Biochemist: A loop arginine stands out in this site, a charged residue next to helices offering methionine, proline and glycine. The target is a nucleoside deaminase from Halobacteria, possibly just one domain, and the binder is a 79-residue miniprotein.

Target: MAAPNFDEFDHDAHMRETFELAREATARGDKPFGTVLVRDDTVIMSDSNRESTEDDIRRHPELHLAYRACREYDADERAAMVMYTSTEPCPMCAGGMATAGFGRVAYSVGSDEIAAFTGSEPTVRCAEILDGVSDVVGPLLNEEGRQVHQEYGW

Starting binder: SEEERRFKKQALQALFGAIAMYPAKDEAEVEKAIDFVINGYAVGRMSPEQKEALKDYLRETFSPKNFEEIEEALKEAMQ

Predicted complex (target, then binder):
Amino acid sequence: MAAPNFDEFDHDAHMRETFELAREATARGDKPFGTVLVRDDTVIMSDSNRESTEDDIRRHPELHLAYRACREYDADERAAMVMYTSTEPCPMCAGGMATAGFGRVAYSVGSDEIAAFTGSEPTVRCAEILDGVSDVVGPLLNEEGRQVHQEYGW
Amino acid sequence: SEEERRFKKQALQALFGAIAMYPAKDEAEVEKAIDFVINGYAVGRMSPEQKEALKDYLRETFSPKNFEEIEEALKEAMQ
Repeated sequence: MAAPNFDEFDHDAHMRETFELAREATARGDKPFGTVLVRDDTVIMSDSNRESTEDDIRRHPELHLAYRACREYDADERAAMVMYTSTEPCPMCAGGMATAGFGRVAYSVGSDEIAAFTGSEPTVRCAEILDGVSDVVGPLLNEEGRQVHQEYGW
Repeated sequence: SEEERRFKKQALQALFGAIAMYPAKDEAEVEKAIDFVINGYAVGRMSPEQKEALKDYLRETFSPKNFEEIEEALKEAMQ
């Protein structure tokens, strides 16, 4: 029971915001990924994927928000945050998130499911990279999250 | 093996992510990031010998390169 305050957050509302962000990304021509950072049940940062349209692999929203959080908040403040993200972070993003040290990471669609959509091999799970750093929770609202990827049409 | 290559590629991806937070300026910062990736990625999954081999791989991969060269290599690998 490391973070009972996190369990009181409106997880569904925050995760649904990531689906809206993911759809904004696809409307722009990017892959469907959306992410929010939440503190005290309030979204303090959000981002949608801009990897393709900005030609920058660092613009996966998880990595970008981890970068911004490290610049704007200290370690204790970041440990009080929950990251909600529409898709389980890839190993690159998980590496940056491990540096950021968020208290919890919640995802909707797992990397194994993305591998199925794309016909690729599953990647290492972000919980393995974040072990001892962040409490990883998922899937949350999985069917709603999968629908975003189905609409995209990998 | 293909599984070993995939494991190393994913470790390289995680290292890049960790370094992107604090653009590496010298070898000491790269070494900290390597330790971070190994402690997070390999805990409970690798023998001490395997961990040292992975650390050597990461050191060799990042030692002669700057951030831009590593980023370009990852863009190609993530295609």

How do they meet?

Structural biologist: That arginine is Arg58, and the binder's Phe16, Ala20, Phe67 and Glu71 gather around it. The binder's first helix also lies across the target's Pro91, Met92 and Gly96, while its second reaches Ala98, Val124 and Ile129. However believable they sound, all these structures and binding effects are computed, not measured.

Biochemist: Each design alters the template, meaning the best binder so far. In your view, is Met21Val/Tyr22Met a gain or a loss for binding?

Structural biologist: A predicted gain, and it becomes the template. Val21 keeps methionine's contacts with the target's Ala66, Tyr67, Cys70, Gly96 and Thr99 and adds Leu63. Position 22 gives up packing against Thr99, but both new residues make backbone hydrogen bonds to the target's Arg71. The binder's Ala18 and Pro23 gain contacts too, suggesting a closer fit, though neither substitution can claim it alone.

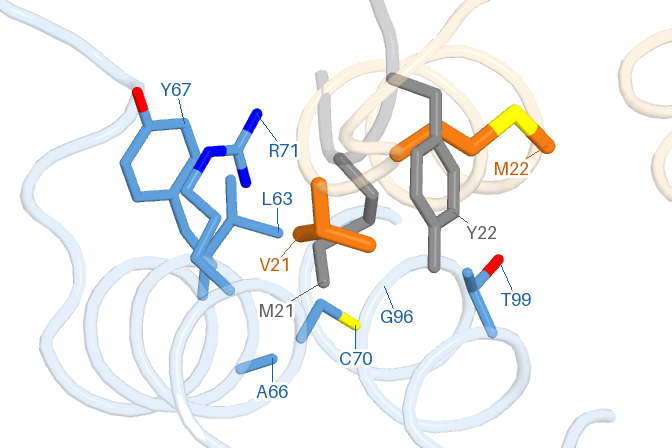
Met21Val/Tyr22Met near the target's Leu63, Tyr67, Arg71 and Thr99, with old side chains gray, new ones orange and target residues blue. Throughout, dashed lines are the polar contacts of just the one model drawn; the description keeps to bonds found in a majority of the models.

Biochemist: Label Phe16Tyr/Gly17Met as gain, loss or neutral.

Structural biologist: A large predicted loss, with no reliable docking. In the template, Phe16 rests against the target's Ile57, Arg58 and Met92, while Gly17 skims Leu63, Met92, Gly95 and Gly96. Methionine may not fit that narrow space, although this pair cannot assign blame.

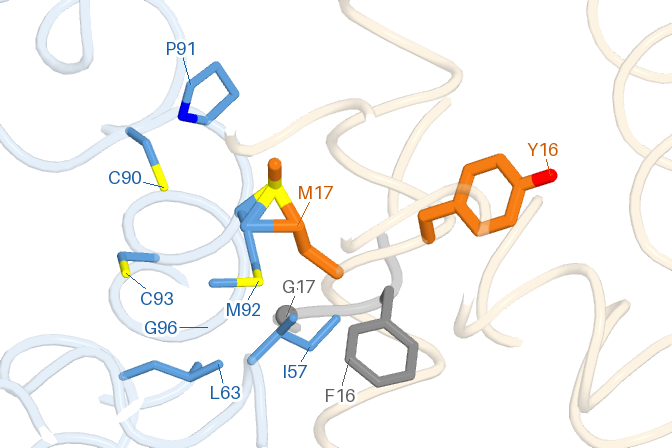
Phe16Tyr/Gly17Met beside the target's Ile57, Leu63, Met92 and Gly96.

Biochemist: Val21Ser/Glu71Asp would impair recognition of the target. True?

Structural biologist: Not true; modelled recognition holds steady, and the template stays. Ser21 retains the backbone bond and touches the target's Gly96 and Thr99, but lets go of Leu63, Ala66, Tyr67 and Cys70. The shorter Asp71 loses the salt bridge to Arg58. The contacts don't explain why this costs so little.

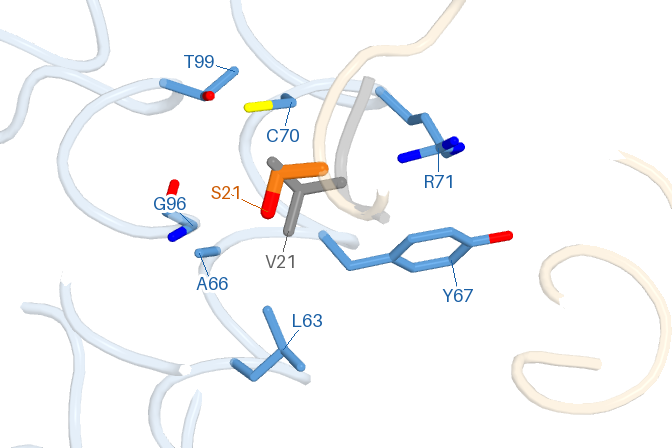
Val21Ser among the target's Leu63, Tyr67, Cys70 and Thr99.

Biochemist: Is binding worse or better with Ala20Ser/Glu71Asp?

Structural biologist: Neither, by prediction. Like alanine, Ser20 only brushes the target's Tyr67 and Arg71, now also Leu63. Here Asp71 does reach Arg58, while the binder's Met78 leaves the target's Met92. Serine is probably small enough to be accommodated.

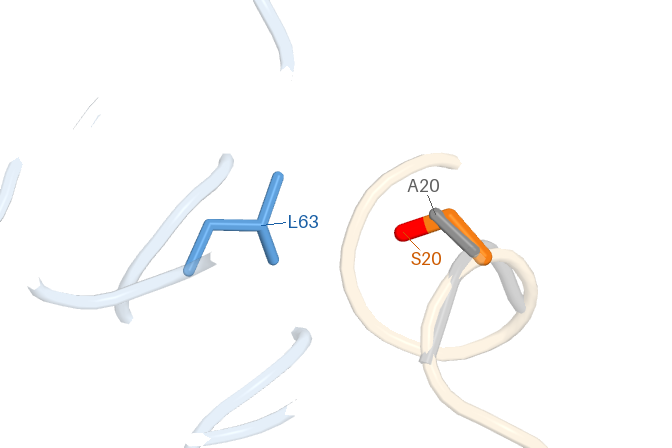
Ala20Ser beside the target's Leu63.

Biochemist: Is binding lower or higher after Phe16Tyr/Gly17Tyr?

Structural biologist: Much lower in the prediction, which finds no convincing complex. A ring at position 17 would need room where glycine lets two helices approach closely. Crowding is plausible, but Tyr16 is again present and confounds the comparison.

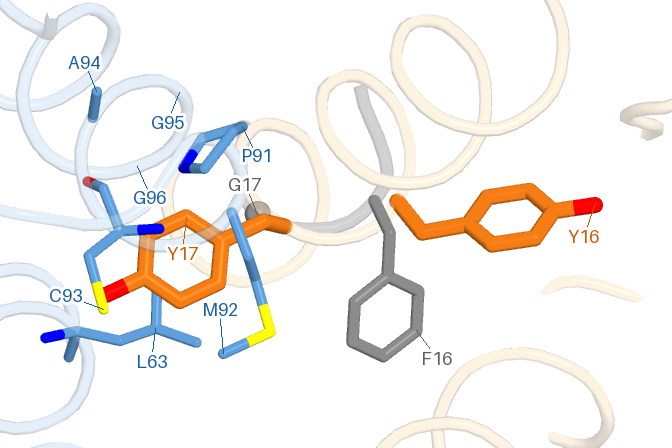
Phe16Tyr/Gly17Tyr laid onto the template's pose, near the target's Leu63, Met92, Gly95 and Gly96.

Biochemist: Would you call Ala20Lys/Met78Ile a gain or a loss?

Structural biologist: Seemingly a loss, as modelled. Lys20 packs against the target's Tyr67 and Arg58, bringing two positive charges together. Position 78 trades Met92 for Ile57, and the binder's Val21 and Pro23 lose Leu63 and Cys70, respectively. Bulk or repulsion at 20 could be responsible, but Ile78 may contribute.

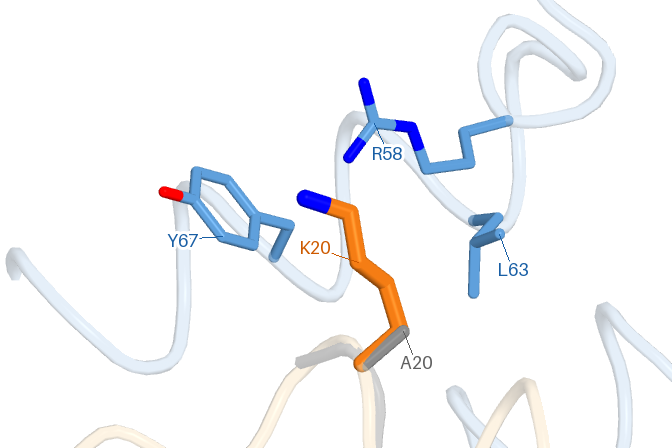
Ala20Lys near the target's Arg58, Leu63 and Tyr67.

Biochemist: Classify Arg45Ser: gain, loss or neutral?

Structural biologist: Neutral, as computed, so Arg45 remains. Its salt bridge to the target's Glu128 disappears, and serine finds no lasting partner. That charge pair seems dispensable, perhaps because water competes for both ends.

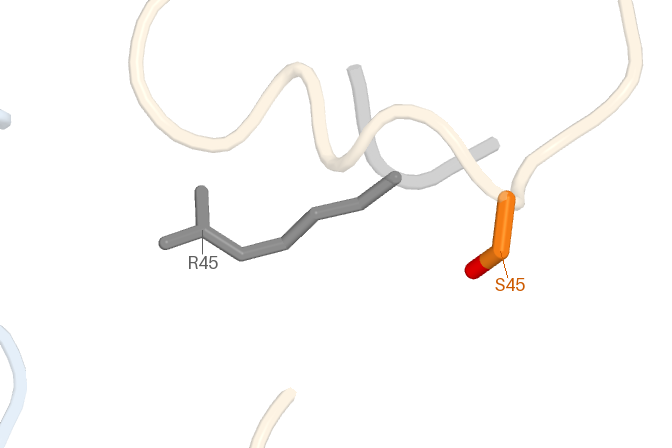
Arg45Ser with the old binder laid onto the new pose and no target residue near enough to draw.

Biochemist: Suppose I say Gln10Leu/Pro23Tyr impairs recognition. True?

Structural biologist: True; predicted recognition falls sharply, and no dependable pose emerges. Gln10 lies against the target's Pro91, Thr123 and Val124 and hydrogen-bonds to the Val124 backbone. Pro23 touches Cys70. Leucine cannot make that bond, and replacing proline loosens a binder loop, but their effects cannot be separated.

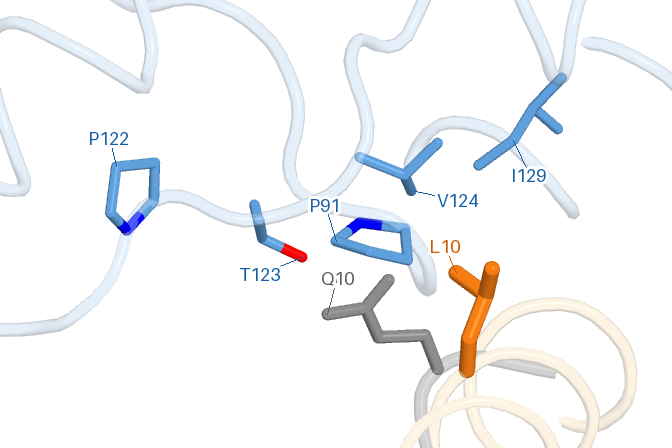
Gln10Leu beside the target's Pro91, Thr123 and Val124.

Biochemist: Does Gly17Gln/Arg45Phe make binding worse or better?

Structural biologist: Far worse, the prediction says, again without a credible binding arrangement. Since the bridge from Arg45 to the target's Glu128 appears expendable, suspicion falls on glutamine crowding the gap at 17. Phenylalanine could still cause trouble of its own.

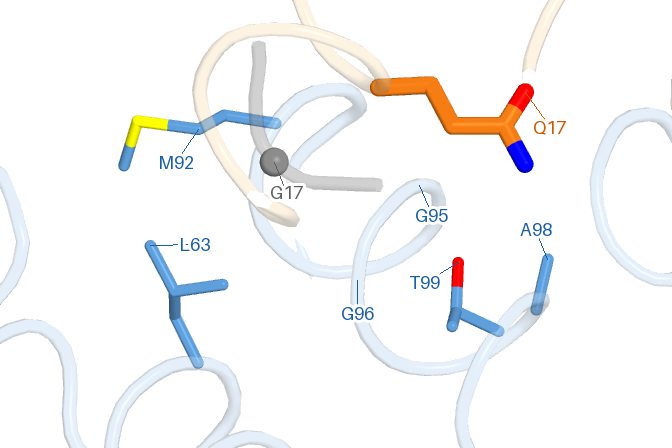
Gly17Gln near the target's Leu63, Met92, Gly95 and Gly96.

Biochemist: After Gln10His/Met78Arg, is binding lower or higher?

Structural biologist: Neither; it is expected to be essentially the same. His10 keeps the packing against the target's Pro91, Thr123 and Val124 without the hydrogen bond. Arg78 exchanges contact with Met92 for a salt bridge to Glu51. Either both substitutions are mild or they offset each other, and neither is kept.

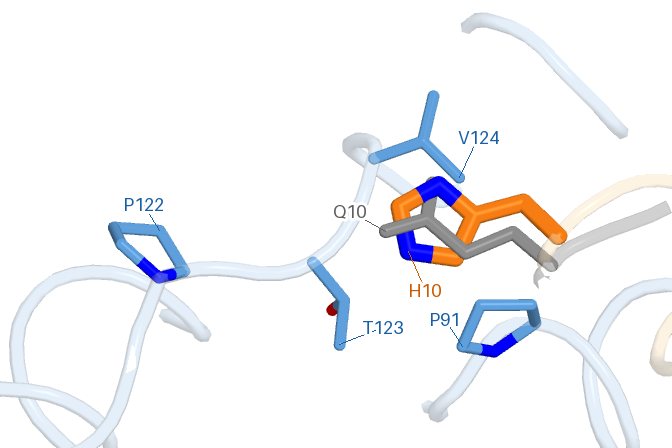
Gln10His against the target's Pro91, Thr123 and Val124.

Biochemist: What is your view of Gly17Ser, gain or loss?

Structural biologist: Seemingly a loss in predicted binding. Serine packs against the target's Leu63 and Met92 and hydrogen-bonds to the Met92 backbone, and the binder's Phe7 and Met78 pick up contacts. Yet Gln10 loses its packing on Val124, Phe16 on Met92, and Val21 on Leu63. This substitution stands alone, so even a small side chain here appears to unseat the helix.

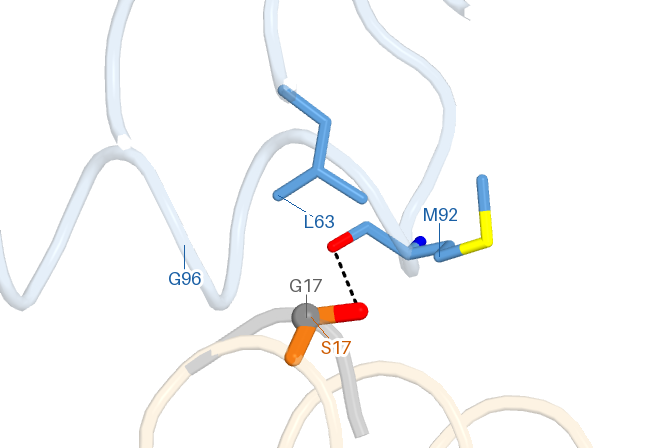
Gly17Ser among the target's Leu63, Met92 and Gly96.

Biochemist: Give Glu71Gly a label: gain, loss or neutral.

Structural biologist: Gain, by prediction, making it the new template. The binder's position 71 surrenders its salt bridge to the target's Arg58 and merely grazes Ile57, while the binder's Glu68 takes over the bridge. Glycine usually weakens a helix, so I infer that the replacement pairing, or the freed space, suits Arg58 better.

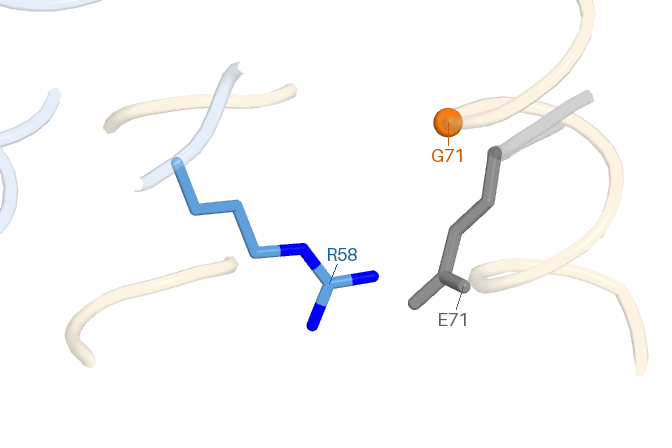
Glu71Gly beside the target's Arg58.

Biochemist: Gln13Gly/Phe36Asn would hurt recognition. Is that true?

Structural biologist: Not true; computed recognition stays about level, and the template is retained. Gln13 packs against the target's Met92, which glycine hardly reaches. Phe36 covers Ala98, Ile129 and Val133, whereas asparagine holds no steady contact. Losing that much packing ought to matter, and the contacts leave this outcome unexplained.

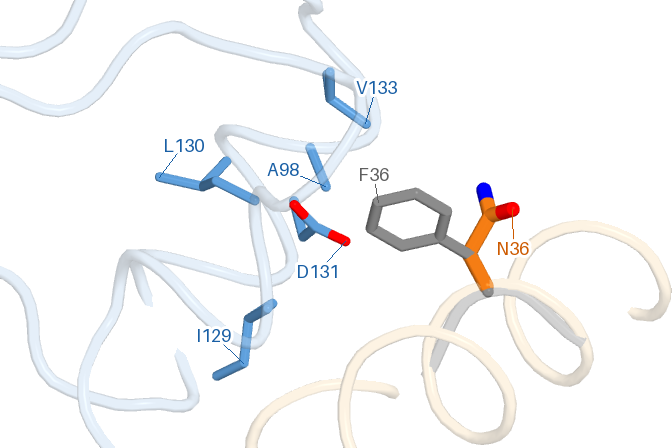
Phe36Asn near the target's Ala98, Ile129 and Val133.

Biochemist: Worse or better binding with Gln10Asp/Ala20Pro?

Structural biologist: Much worse, as predicted, with no trustworthy placement of the binder. Aspartate would bring a charge against the target's nonpolar Pro91 and Val124. Proline, lacking a backbone amide hydrogen, could distort the binder's first helix where Ala20 approaches the target's Tyr67. Either might suffice.

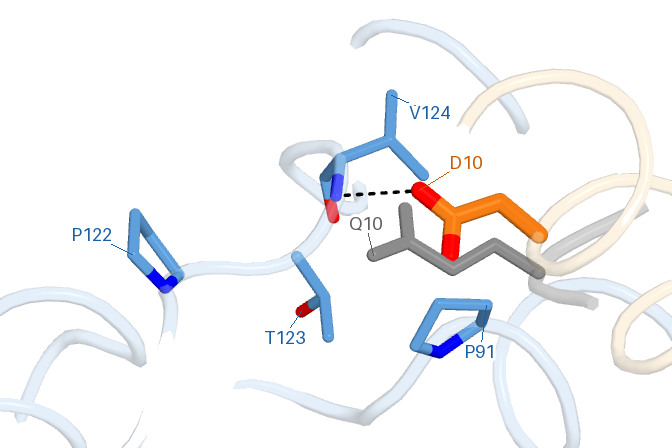
Gln10Asp near the target's Pro91, Thr123 and Val124.

Biochemist: Does binding end up lower or higher with Phe7Leu/Val43Lys?

Structural biologist: Higher in the model, and both substitutions enter the template. Neither original residue has a steady target contact. Lys43 now forms a salt bridge with the target's Asp131, and Leu7 lightly touches Val124, where the binder's Arg45 replaces Gln10 as a packing partner. A positive charge suits this acidic edge, though lysine's share is not isolated.

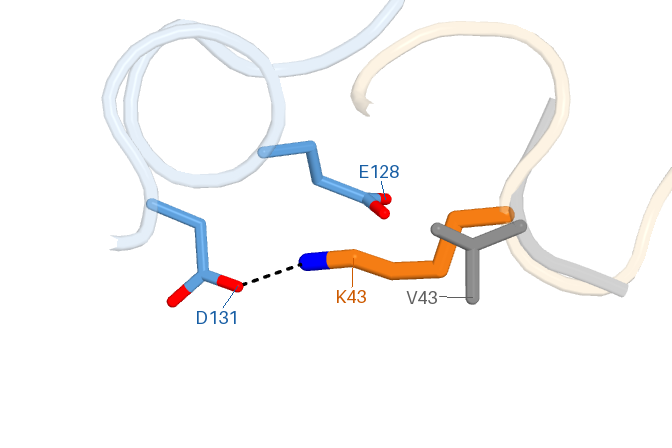
Val43Lys near the target's Glu128 and Asp131.

Biochemist: Do you see Pro23Met/Leu74Ile as a gain or a loss?

Structural biologist: Seemingly a large loss, on the prediction. Met23 gives up proline's packing against the target's Cys70 and only brushes Tyr67, while position 74 grazes Ile57 as before. The binder's Ala24 gains Tyr67, but Ala18 loses Gly95, and Val21 loses Leu63 and its bond to Arg71. Proline may hold this loop in shape, which would also fit the Tyr23 design, although neither changes it alone.

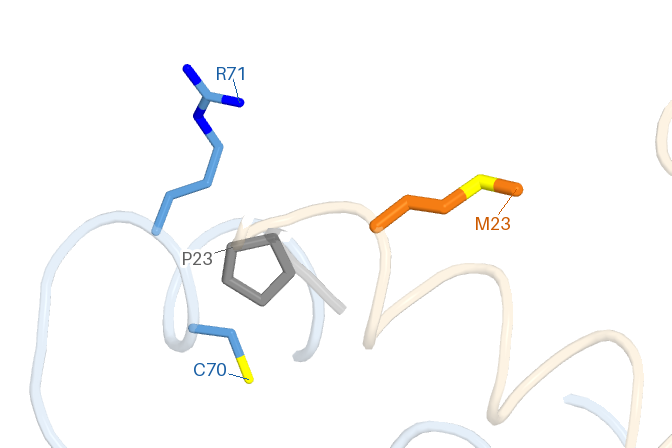
Pro23Met beside the target's Cys70 and Arg71.

Biochemist: Which label fits Gln10Ile/Phe16Tyr: gain, loss or neutral?

Structural biologist: A computed gain, so this is now the template. Ile10 drops glutamine's hydrogen bonds to the target backbone and packs against Pro91 and Val124, a natural setting for a nonpolar side chain. Tyr16 keeps Ile57, Arg58 and Met92. The binder's Gln13, Ala20 and Met22 gain contacts, while Arg6 and Ala18 lose some. Credit cannot be divided, but tyrosine is evidently tolerated here, which points to position 17 in the earlier Tyr16 designs.

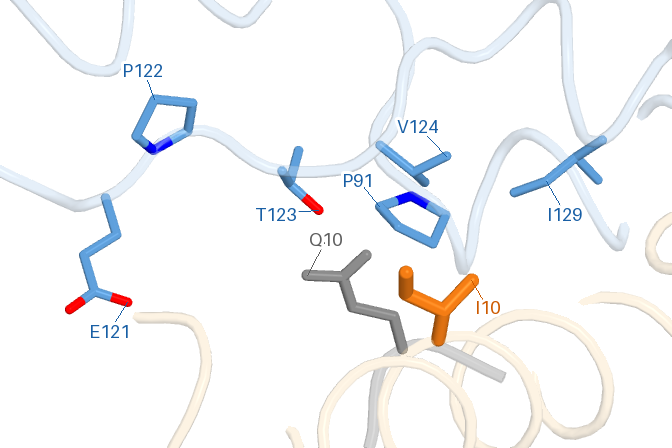
Gln10Ile near the target's Pro91, Val124 and Ile129.

Biochemist: True or not: Lys8Ala/Ala20Val would impair recognition?

Structural biologist: True, recognition is predicted to suffer, so neither is kept. Position 8 has no steady target contact either way. Val20 still touches the target's Arg58 and adds Leu63, but a branched side chain may be too bulky there, and valine favors helices less than alanine. An indirect effect of losing Lys8 remains possible.

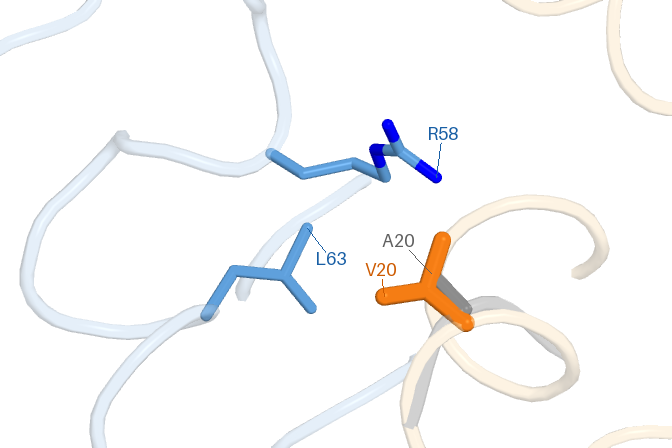
Ala20Val beside the target's Arg58 and Leu63.

Biochemist: Is binding worse or better with Ala18Ser?

Structural biologist: Neither; modelled binding is about unchanged, and alanine stays. Ala18 lightly touches the target's Gly95, Gly96 and Thr99, whereas serine hydrogen-bonds to Thr99. The bond may simply repay the cost of taking a hydroxyl out of water.

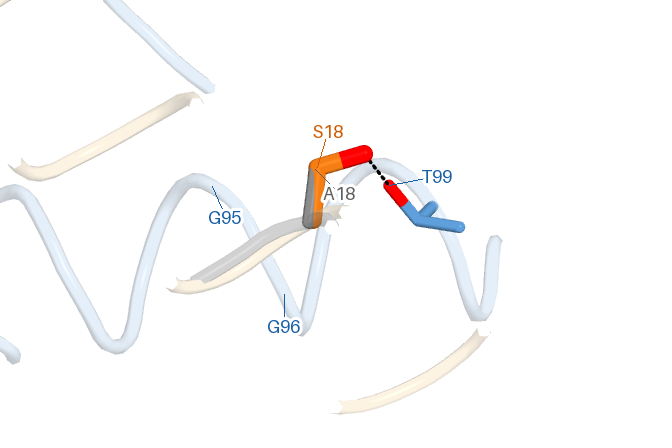
Ala18Ser near the target's Gly95, Gly96 and Thr99.

Biochemist: Which design is best overall?

Structural biologist: The one carrying Phe7Leu/Gln10Ile/Phe16Tyr/Met21Val/Tyr22Met/Val43Lys/Glu71Gly. It is predicted to bind far better than the starting binder, with a confidently modelled interface.

Final binder: SEEERRLKKIALQALYGAIAVMPAKDEAEVEKAIDFVINGYAKGRMSPEQKEALKDYLRETFSPKNFEEIGEALKEAMQ

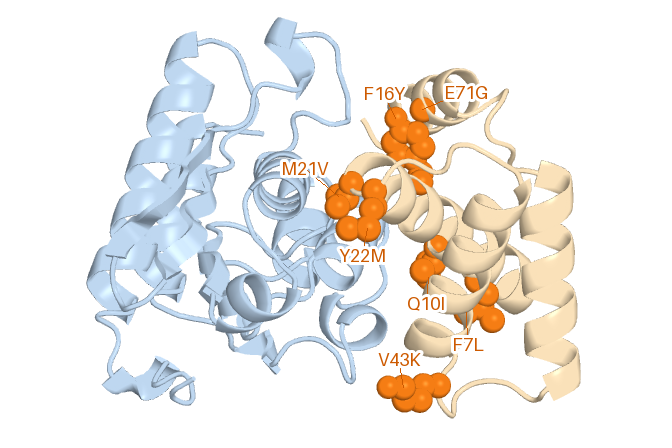
The whole final complex, with the target pale blue, the binder pale orange and side chains differing from the start as orange spheres.

Biochemist: What does this target want from a binder?

Structural biologist: The predictions favor a closely seated first helix, with nonpolar Ile10 against the target's Pro91 and Val124, an aromatic residue at 16 over Ile57, Arg58 and Met92, and compact Val21 followed by Met22 near Cys70 and Thr99. Between these, they favor glycine at 17 and alanine or serine at 18 and 20, with proline at 23 in the following loop.

Around that core, the binder's Tyr41 covers the target's Val124 and Ile129, Phe67 and Glu68 meet Arg58, and Lys75 pairs with Asp55. Glycine is favored at 71. Lys43 arrives in an improved design, although its bridge to Asp131 is not evident in the final model. The binder's Gln13, Phe36, Arg45 and Met78 touch the target but appear more forgiving.

The predictions argue against any side chain at 17 and, less directly, against bulk or proline at 20 and replacing Pro23. An added hydrogen bond is not expected to help if it displaces the packing around it.